An arginine on one of the target's helices brings a positive charge to a site that also includes a run of largely hydrophobic strand residues and several loops. The target is a NUDIX hydrolase from Alphaproteobacteria, possibly a single domain of it, and the binder is a 72-residue helical minibinder. All structures and binding effects described here are computed, not measured in a laboratory.

Target sequence: MELVGKSARQYAALPFRRSPDLEILLVTSRETGRWVIPKGWPMKGASPSAAAGREAMEEAGVTGRMAKSPLGAYAYVKFLKSGLGMACKVKVFALEVLDQRADWPEKAQRVTRWFPAGEAAAAVHERSLARIIRKFAKTGGRERGKGKGGGS

Starting binder: MSPLEQLFEALEELVRSSTDQTGEDLRFNFEDFVDEADSRGLLDAEGMAELRAYLPRFDELLAEWRARNAAQ

Co-folded model of the target and the binder:
């Protein structure tokens, strides 16, 4: 576990695809059963985005093209089995899913599901994560947001 | 320092260092965490009372943050 100030640091993947509209893959938290994105602790010798990609494979069986720059970050209170909490700050990286394995390490421990992007934003528990998803959906799922319209 | 004090210190740091909606979002998340801890029965009555006492302290933290950021 690595801390940023007094909070713990995590890295997350936002797995997406087009089929044909933008969809987001969510997984259930093992602690609460709530819809979340794959995330985990920093890994020695791995960049933040590489760590996020590994968590996506381990938790949801997906691999593909990981963005190098984060879409954003959010903070949340992690529920511990003791009934105590831990403040966590999570950096989120887009993962364009190109493959999903038939079997993966946490398949039996977590439910995975593809949601239309708006439904994914409504399903996740943390409001700041929902805003990251909505912002990503407005770009049509592009990592950089190339549509520079001047209108409101 | 107790685990609850450590948690609240971490939340204070996140709120005070923010320039956006982080504090407002964390207030909702913290209240939901308190409700979840209660519903699961993982803390005794004394522990739950102590945890709930942090809710008004969080409101004070947000009030202080809003006042500082309104001056900008």
């Amino acid at each position: 576990m690595e801390l940023v100030g007094k909070s713990a640091r995590q890295y997350a993947a936002l797995p997406f695809r087009r089929s044909p509209d933008l969809e987001i893959l969510l997984v259930t938290s093992r602690e609460t059963g709530r819809w979340v994105i794959p995330k985990g602790w920093p890994m020695k010798g791995a960049s933040p985005s590489a760590a996020a990609g590994r968590e996506a494979m381990e938790e949801a069986g997906v691999t593909g093209r990981m963005a190098k720059s984060p879409l954003g970050a959010y903070a949340y209170v992690k529920f511990l089995k003791s009934g105590l909490g831990m403040a966590c700050k999570v950096k989120v990286f887009a993962l364009e899913v190109l493959d999903q394995r038939a079997d993966w390490p946490e398949k039996a421990q977590r439910v995975t599901r593809w949601f239309p992007a708006g439904e994914a934003a409504a399903a996740v528990h943390e409001r700041s994560l929902a805003r990251i998803i909505r912002k990503f959906a407005k770009t049509g799922g592009r990592e950089r947001g190339k549509g520079k319209g001047g209108g409101s | 320092m107790s685990p609850l004090e450590q948690l609240f210190e971490a939340l204070e740091e996140l709120v005070r260092s923010s320039t956006d909606q982080t504090g407002e979002d964390l207030r909702f998340n913290f209240e939901d965490f308190v409700d979840e801890a209660d519903s699961r029965g993982l803390l005794d009555a004394e522990g739950m009372a102590e945890l709930r006492a942090y809710l008004p302290r969080f409101d004070e933290l947000l009030a202080e943050w809003r006042a500082r950021n309104a001056a900008q």

The binder's first helix lies against the target's Lys6, Ser7, Val77 and the stretch from Leu84 to Ala87. Its second helix spans the target's Arg131, His125, Arg34 and the strand from Ala75 to Phe79. Each mutant is built on, and compared with, the template: the best design so far, initially the starting binder.

Mutant: A10T with L43M; predicted classification: affinity-reducing. In the binder's first helix, Ala10 rests on the target's Lys6, and threonine extends that contact to Ser7. Loop position 43 has no steady contact as either leucine or methionine. The binder's Ala37 gains the target's Phe79, but its Glu13 loses contact with Gly5 and Lys6, including a backbone hydrogen bond. The branched threonine may crowd this corner, although the two mutations cannot be separated.

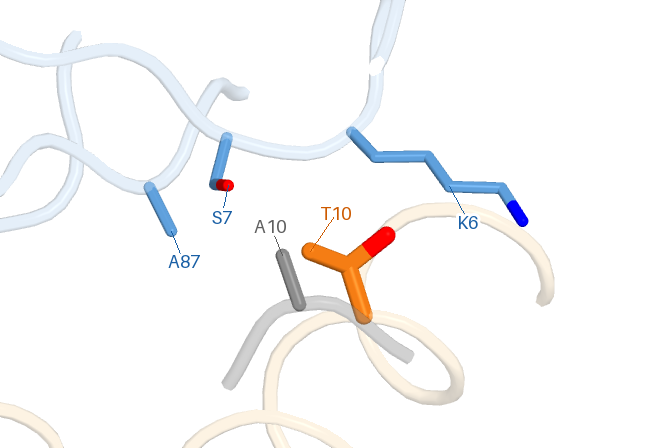
A10T beside the target's Lys6, Ser7 and Ala87, with the old side chain gray, the new one orange and target residues blue. Each close-up shows one of several predicted models, with close polar atoms joined by dashes; the description keeps to bonds found in a majority of the models.

Introduced into this binder, D25I is predicted to be a large setback for binding. Asp25, in the second helix, forms a salt bridge with the target's Arg131. Isoleucine has no charge to offer the arginine, and the mutant finds no reliable binding position, suggesting that this ion pair helps anchor the helix.

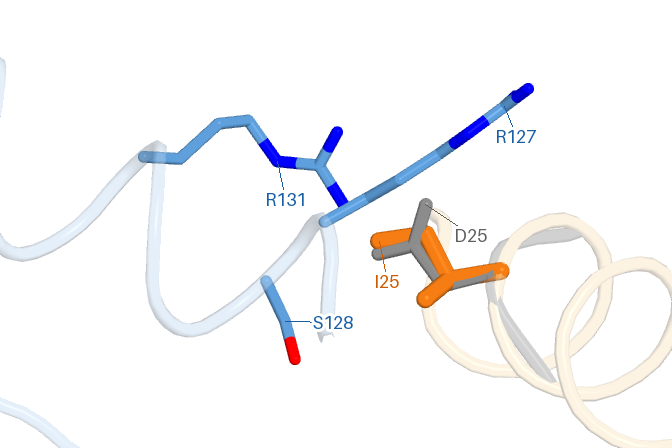
D25I, laid onto the template's pose, near the target's Arg127, Ser128 and Arg131.

In this binder, R40N is predicted to reduce binding. Arg40 of the second helix uses both parts of its long side chain, packing on the target's Phe79 and hydrogen bonding to the backbone of Glu31. Asparagine, probably too short for either job, loses the hydrogen bond and only grazes the ring.

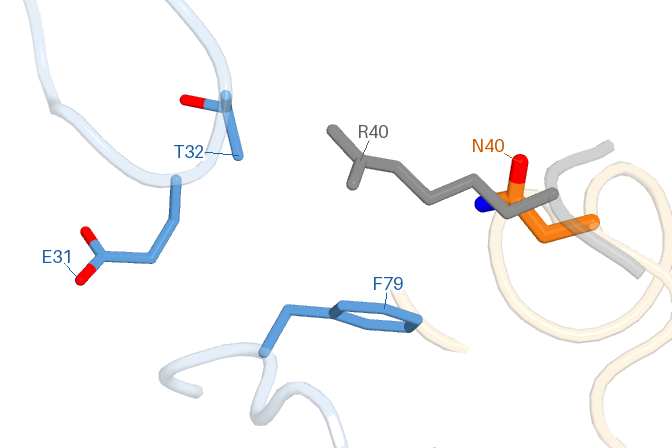
R40N with the target's Glu31, Thr32 and Phe79.

Mutant: L7K; predicted classification: strongly affinity-reducing. From the first helix, Leu7 settles against the target's Val77, Gly85, Met86 and Ala87. With lysine, the model cannot place the binder with confidence. The likely cost is burying a charge on a nonpolar surface that offers it no partner.

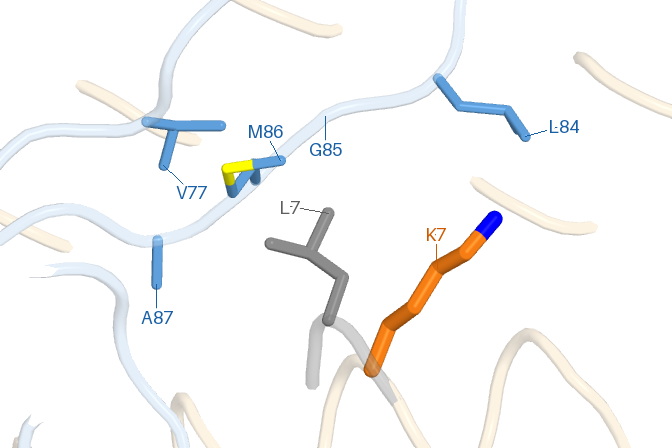
L7K, overlaid on the template's pose, against the target's Val77, Gly85, Met86 and Ala87.

Introduced together, L14F and E36A are a predicted setback for binding. In the binder's first helix, Leu14 touches the target's Ser7, whereas phenylalanine reaches Ala75 and Lys89 instead. The binder's Leu7 and Leu11 each lose a contact, perhaps displaced by the ring. In the second helix, Ala36 still touches the target's Phe79 but lacks the glutamate's salt bridge to Arg34. Either mutation could be responsible.

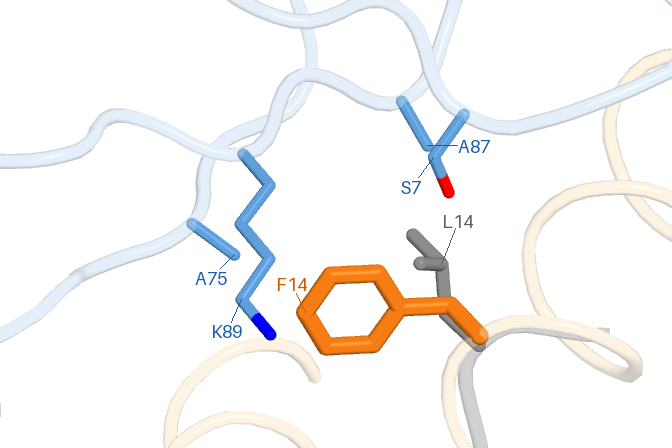
L14F among the target's Ser7, Ala75, Ala87 and Lys89.

In this binder, L26F is expected to reduce binding sharply. Leu26 projects from the second helix onto the target's strand at Ala75 and Tyr76. Phenylalanine is also hydrophobic, yet gives no dependable complex. Its broad, rigid ring may not fit where leucine does.

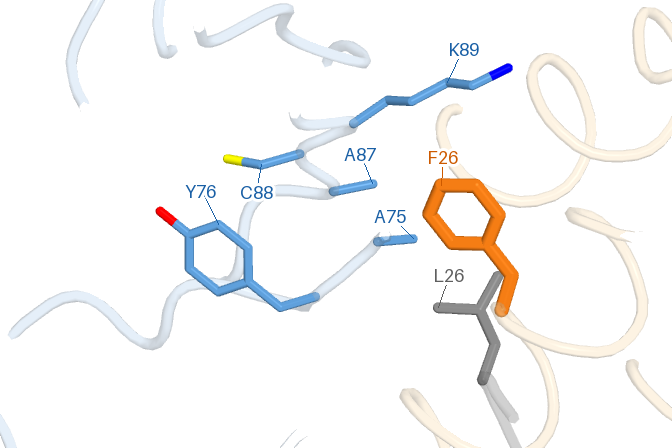
L26F near the target's Ala75, Tyr76 and Ala87.

Mutant: L26D; predicted classification: strongly affinity-reducing. Aspartate replaces the same leucine with a short, charged group, and again no convincing binding arrangement emerges. A carboxylate would have to shed water to sit against the target's Ala75 and Tyr76, probably with little in return.

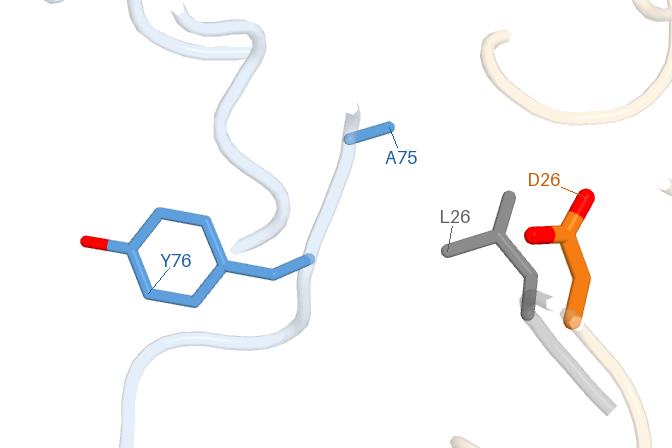
L26D, placed on the template's pose, beside the target's Ala75 and Tyr76.

Introduced into the second helix, D25F and F28R together are a large predicted setback for binding. Phe25 lies against the target's Ser128 and Arg131 but cannot form the aspartate's salt bridge. Arg28 keeps the phenylalanine's contact with the target's Arg127 while bringing two positive charges close together. The binder's Asp32 also loses its bonds to the target's Arg34 and His125. Both mutations plausibly work against this basic surface.

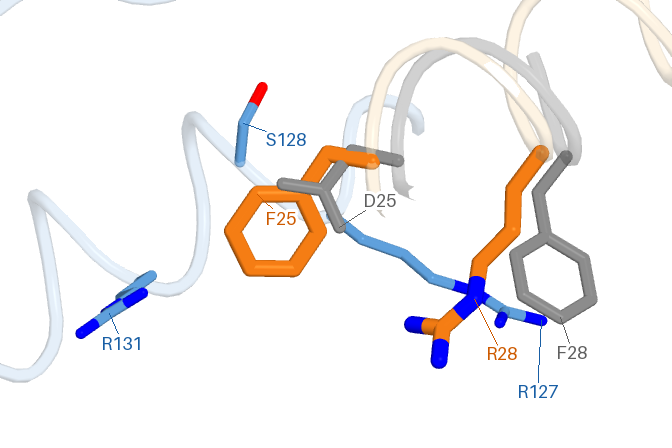
D25F and F28R facing the target's Arg127, Ser128 and Arg131.

In this binder, A10G with T22D is predicted to boost binding. Thr22 in the second helix has no steady contact, but aspartate hydrogen bonds to the target's Ser128 and forms another salt bridge with Arg131. Gly10 gives up the alanine's packing on the target's Lys6 and merely brushes the surface, while the binder's Glu13 gains hydrogen bonds to Ser7. The added ion pair is an appealing explanation, but neither mutation is tested alone. Both enter the template.

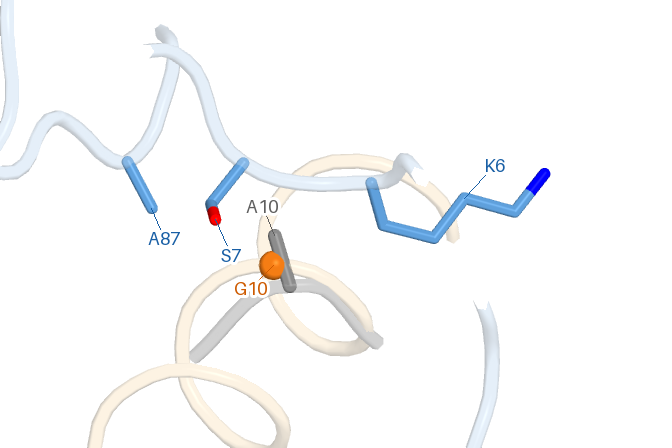
A10G next to the target's Lys6, Ser7 and Ala87.

Mutant: E13Y; predicted classification: affinity-reducing. In the new template, Glu13 of the first helix hydrogen bonds to the target's Lys6 backbone and to both the backbone and side chain of Ser7. Tyrosine replaces these bonds with packing on Gly5 and Lys6. This polar stretch of loop seems better served by a carboxylate than by a ring.

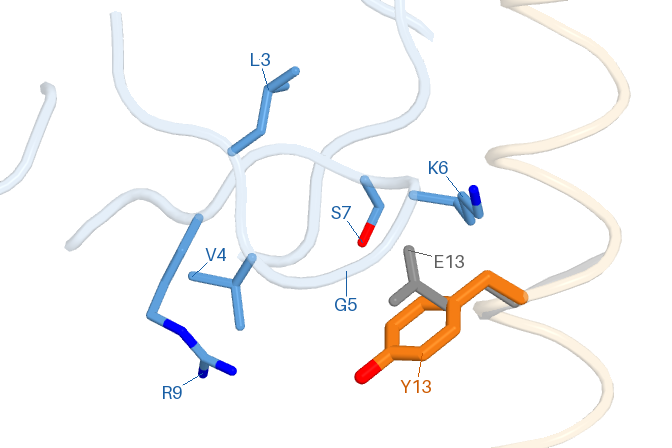
E13Y alongside the target's Gly5, Lys6 and Ser7.

Introduced into this binder, L11R with R40A is predicted to be a major setback for binding. Leu11 in the first helix contacts the target's Ala87, while Arg40 engages Glu31 and Phe79. The mutant has no trustworthy bound structure. It puts a bulky charge at a hydrophobic contact and removes an arginine whose replacement is already unfavorable in R40N, so both changes may contribute.

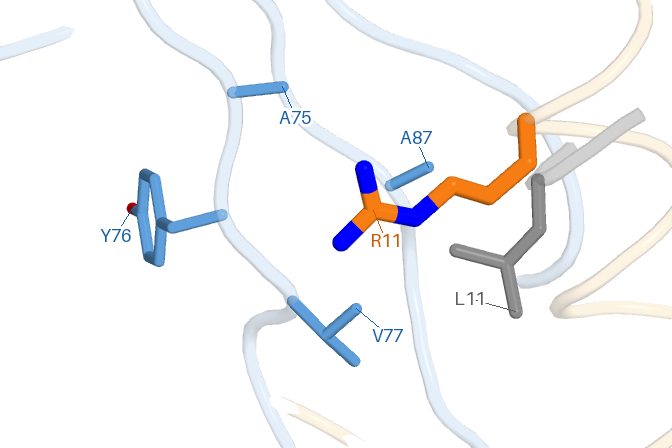
L11R near the target's Ala75, Tyr76, Val77 and Ala87.

In this binder, L51V greatly reduces predicted binding. Leu51 reaches from the third helix to the target's Leu84, a contact that the shorter valine does not maintain. Farther away, the binder's Asp22 loses its hydrogen bond to the target's Ser128, and the binder's Asn29 switches its backbone partner from Val77 to Ala75. A small loss of bulk may therefore shift how the whole binder sits.

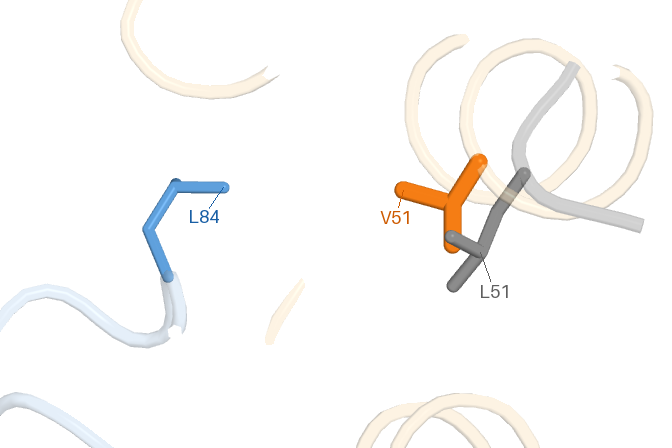
L51V with the target's Leu84.

Mutant: L26I; predicted classification: strongly affinity-reducing. Isoleucine keeps the leucine's contact with the target's Ala75 but loses Tyr76. As in L51V, the binder's Asp22 lets go of the target's Ser128, and its Asn29 moves from Val77 to Ala75. Leucine and isoleucine have the same atoms and differ in where they branch, so shape appears to matter here as well as hydrophobicity.

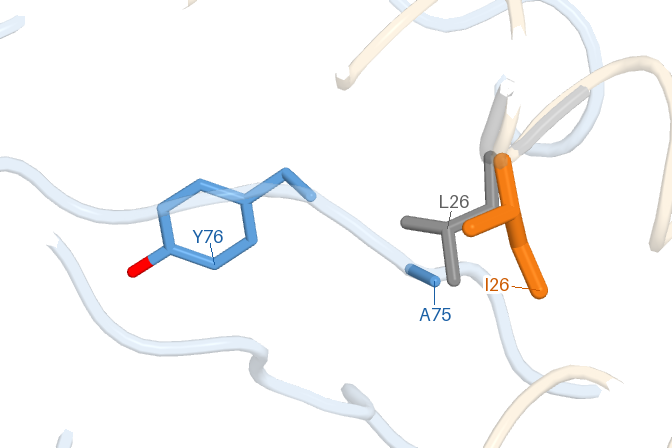
L26I against the target's Ala75 and Tyr76.

Introduced into this binder, F28Q is a predicted improvement for binding. Both phenylalanine and glutamine pack on the target's Arg127 from the second helix, and the binder's Asp32 loses its salt bridge to Arg34, so the contacts do not explain the gain. A neutral, polar side chain may simply suit this charged neighborhood. Gln28 joins the template.

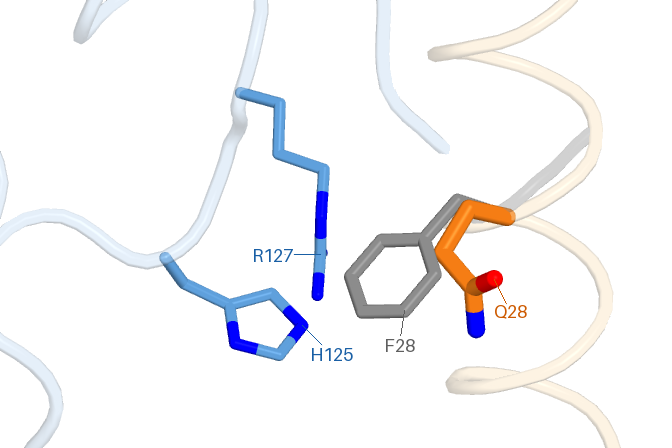
F28Q beside the target's His125 and Arg127.

In this binder, L7I with F33R is predicted to reduce binding severely. Ile7 leaves the leucine's contacts with the target's Val77, Met86 and Ala87 for Phe79 and Gly85. In the second helix, Phe33 covers the target's Val77, Phe79, Leu84 and Gly85. Arginine keeps the first two and hydrogen bonds to the Val77 backbone, but brings its charge close to the target's Arg34. Disturbed packing and repulsion are both plausible causes.

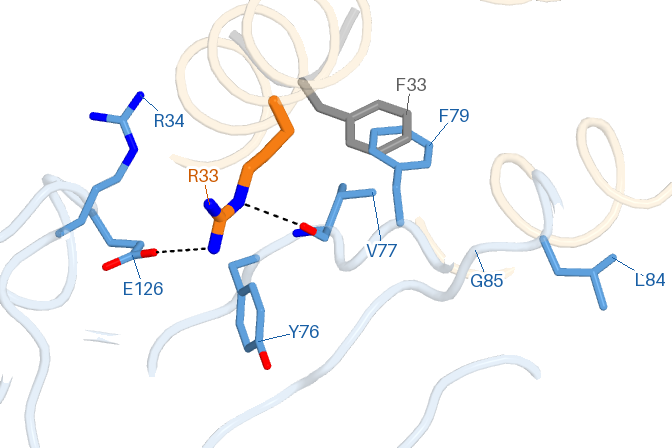
F33R among the target's Arg34, Val77, Phe79, Leu84 and Gly85.

Mutant: N29Q; predicted classification: strongly affinity-reducing. Asn29, in the middle of the second helix, packs on the target's Tyr76 and hydrogen bonds to the Val77 backbone. Glutamine carries the same amide one carbon farther out, loses the bond and only skims the nearby residues. Backbone groups in a strand have little freedom to move, so the reach of their partner probably has to be exact.

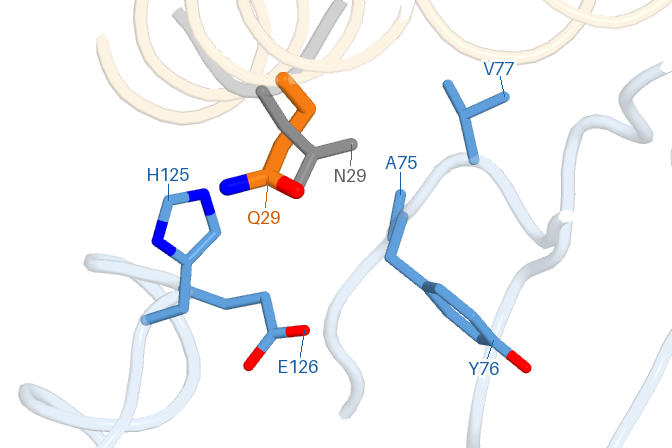
N29Q near the target's Ala75, Tyr76, Val77, His125 and Glu126.

Introduced into this binder, L26K is expected to be a large setback for binding. Lysine retains contact with the target's Ala75 but not Tyr76, and the binder's Asn29 again trades Val77 for Ala75. With aromatic, acidic, differently branched and basic replacements all faring poorly, this spot seems to need the particular nonpolar shape of leucine.

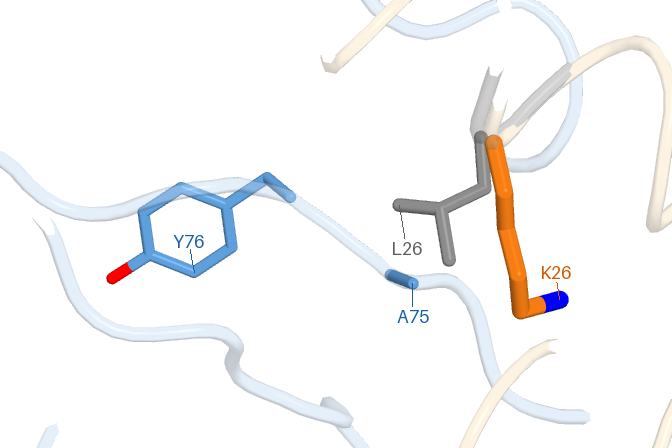
L26K next to the target's Ala75 and Tyr76.

In this binder, L4I boosts predicted binding. Near the start of the first helix, leucine and isoleucine both rest on the target's Leu84, and no other contact changes. A subtly better hydrophobic fit is possible, but the contacts give no clear reason. Ile4 is carried into the template.

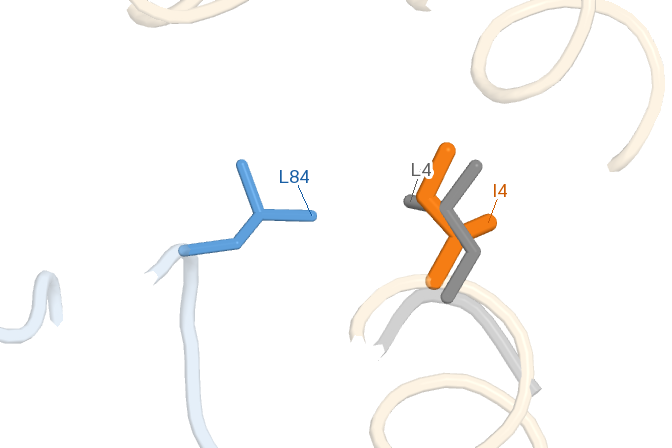
L4I against the target's Leu84.

Mutant: L14M with Q21E; predicted classification: affinity-reducing. Met14 keeps the leucine's contacts with the target's Ser7, Ala87, Cys88 and Lys89. In the second helix, Glu21 packs on the target's Arg131 as glutamine does and adds a salt bridge. However, the binder's Leu7 loses the target's Ala87, and its Gln28 loses Arg127. Another acid may add little beside the binder's Asp22 and Asp25, or the flexible methionine may pack less well; the pair leaves this open.

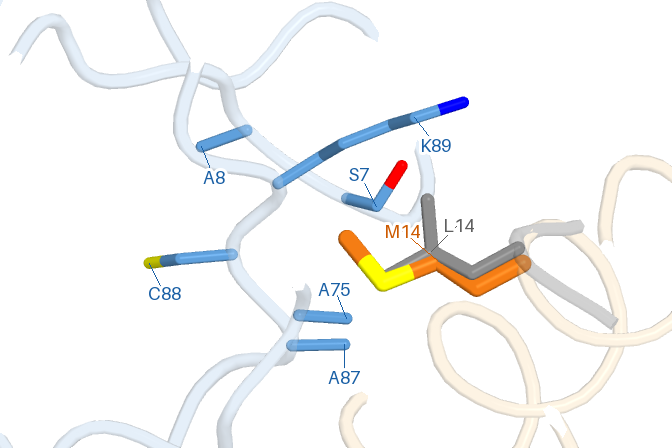
L14M among the target's Ser7, Ala87, Cys88 and Lys89.

The best design overall carries L4I, A10G, T22D and F28Q. Its predicted binding is far better than that of the starting binder, and its interface is modelled with confidence.

Final binder: MSPIEQLFEGLEELVRSSTDQDGEDLRQNFEDFVDEADSRGLLDAEGMAELRAYLPRFDELLAEWRARNAAQ

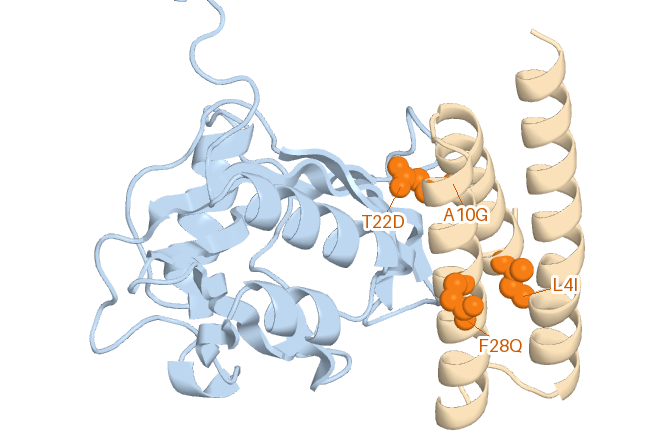
The final complex, with the target pale blue, the binder pale orange and side chains that differ from the start as orange spheres.

For this target, the predictions favor closely fitted hydrophobic side chains over the strands. Binder position 26 wants leucine against the target's Ala75 and Tyr76, and position 7 is well served by leucine against Val77 and Gly85 to Ala87. Near the target's Leu84, isoleucine is preferred at position 4 and leucine at 51. The binder's Leu11, Leu14 and Phe33 complete this surface, though their replacements are tested only in pairs.

Around that core, the predictions favor polar groups with the right charge and reach. The binder's Asp25 pairs with the target's Arg131, joined by Asp22, which arrives together with Gly10. Its Asn29 bonds to the target's Val77 backbone, its Glu13 to Ser7, and its Arg40 to the Glu31 backbone while resting on Phe79. Neutral glutamine suits position 28, beside the target's Arg127.

The predictions argue against charges in the hydrophobic patch, against removing the acid at position 25 and, less directly, against positive residues near the target's Arg34 and Arg127. They also discourage assuming that a similar side chain will do: at binder positions 26, 29 and 51, moving a branch or adding or removing one carbon brings a large loss of predicted binding.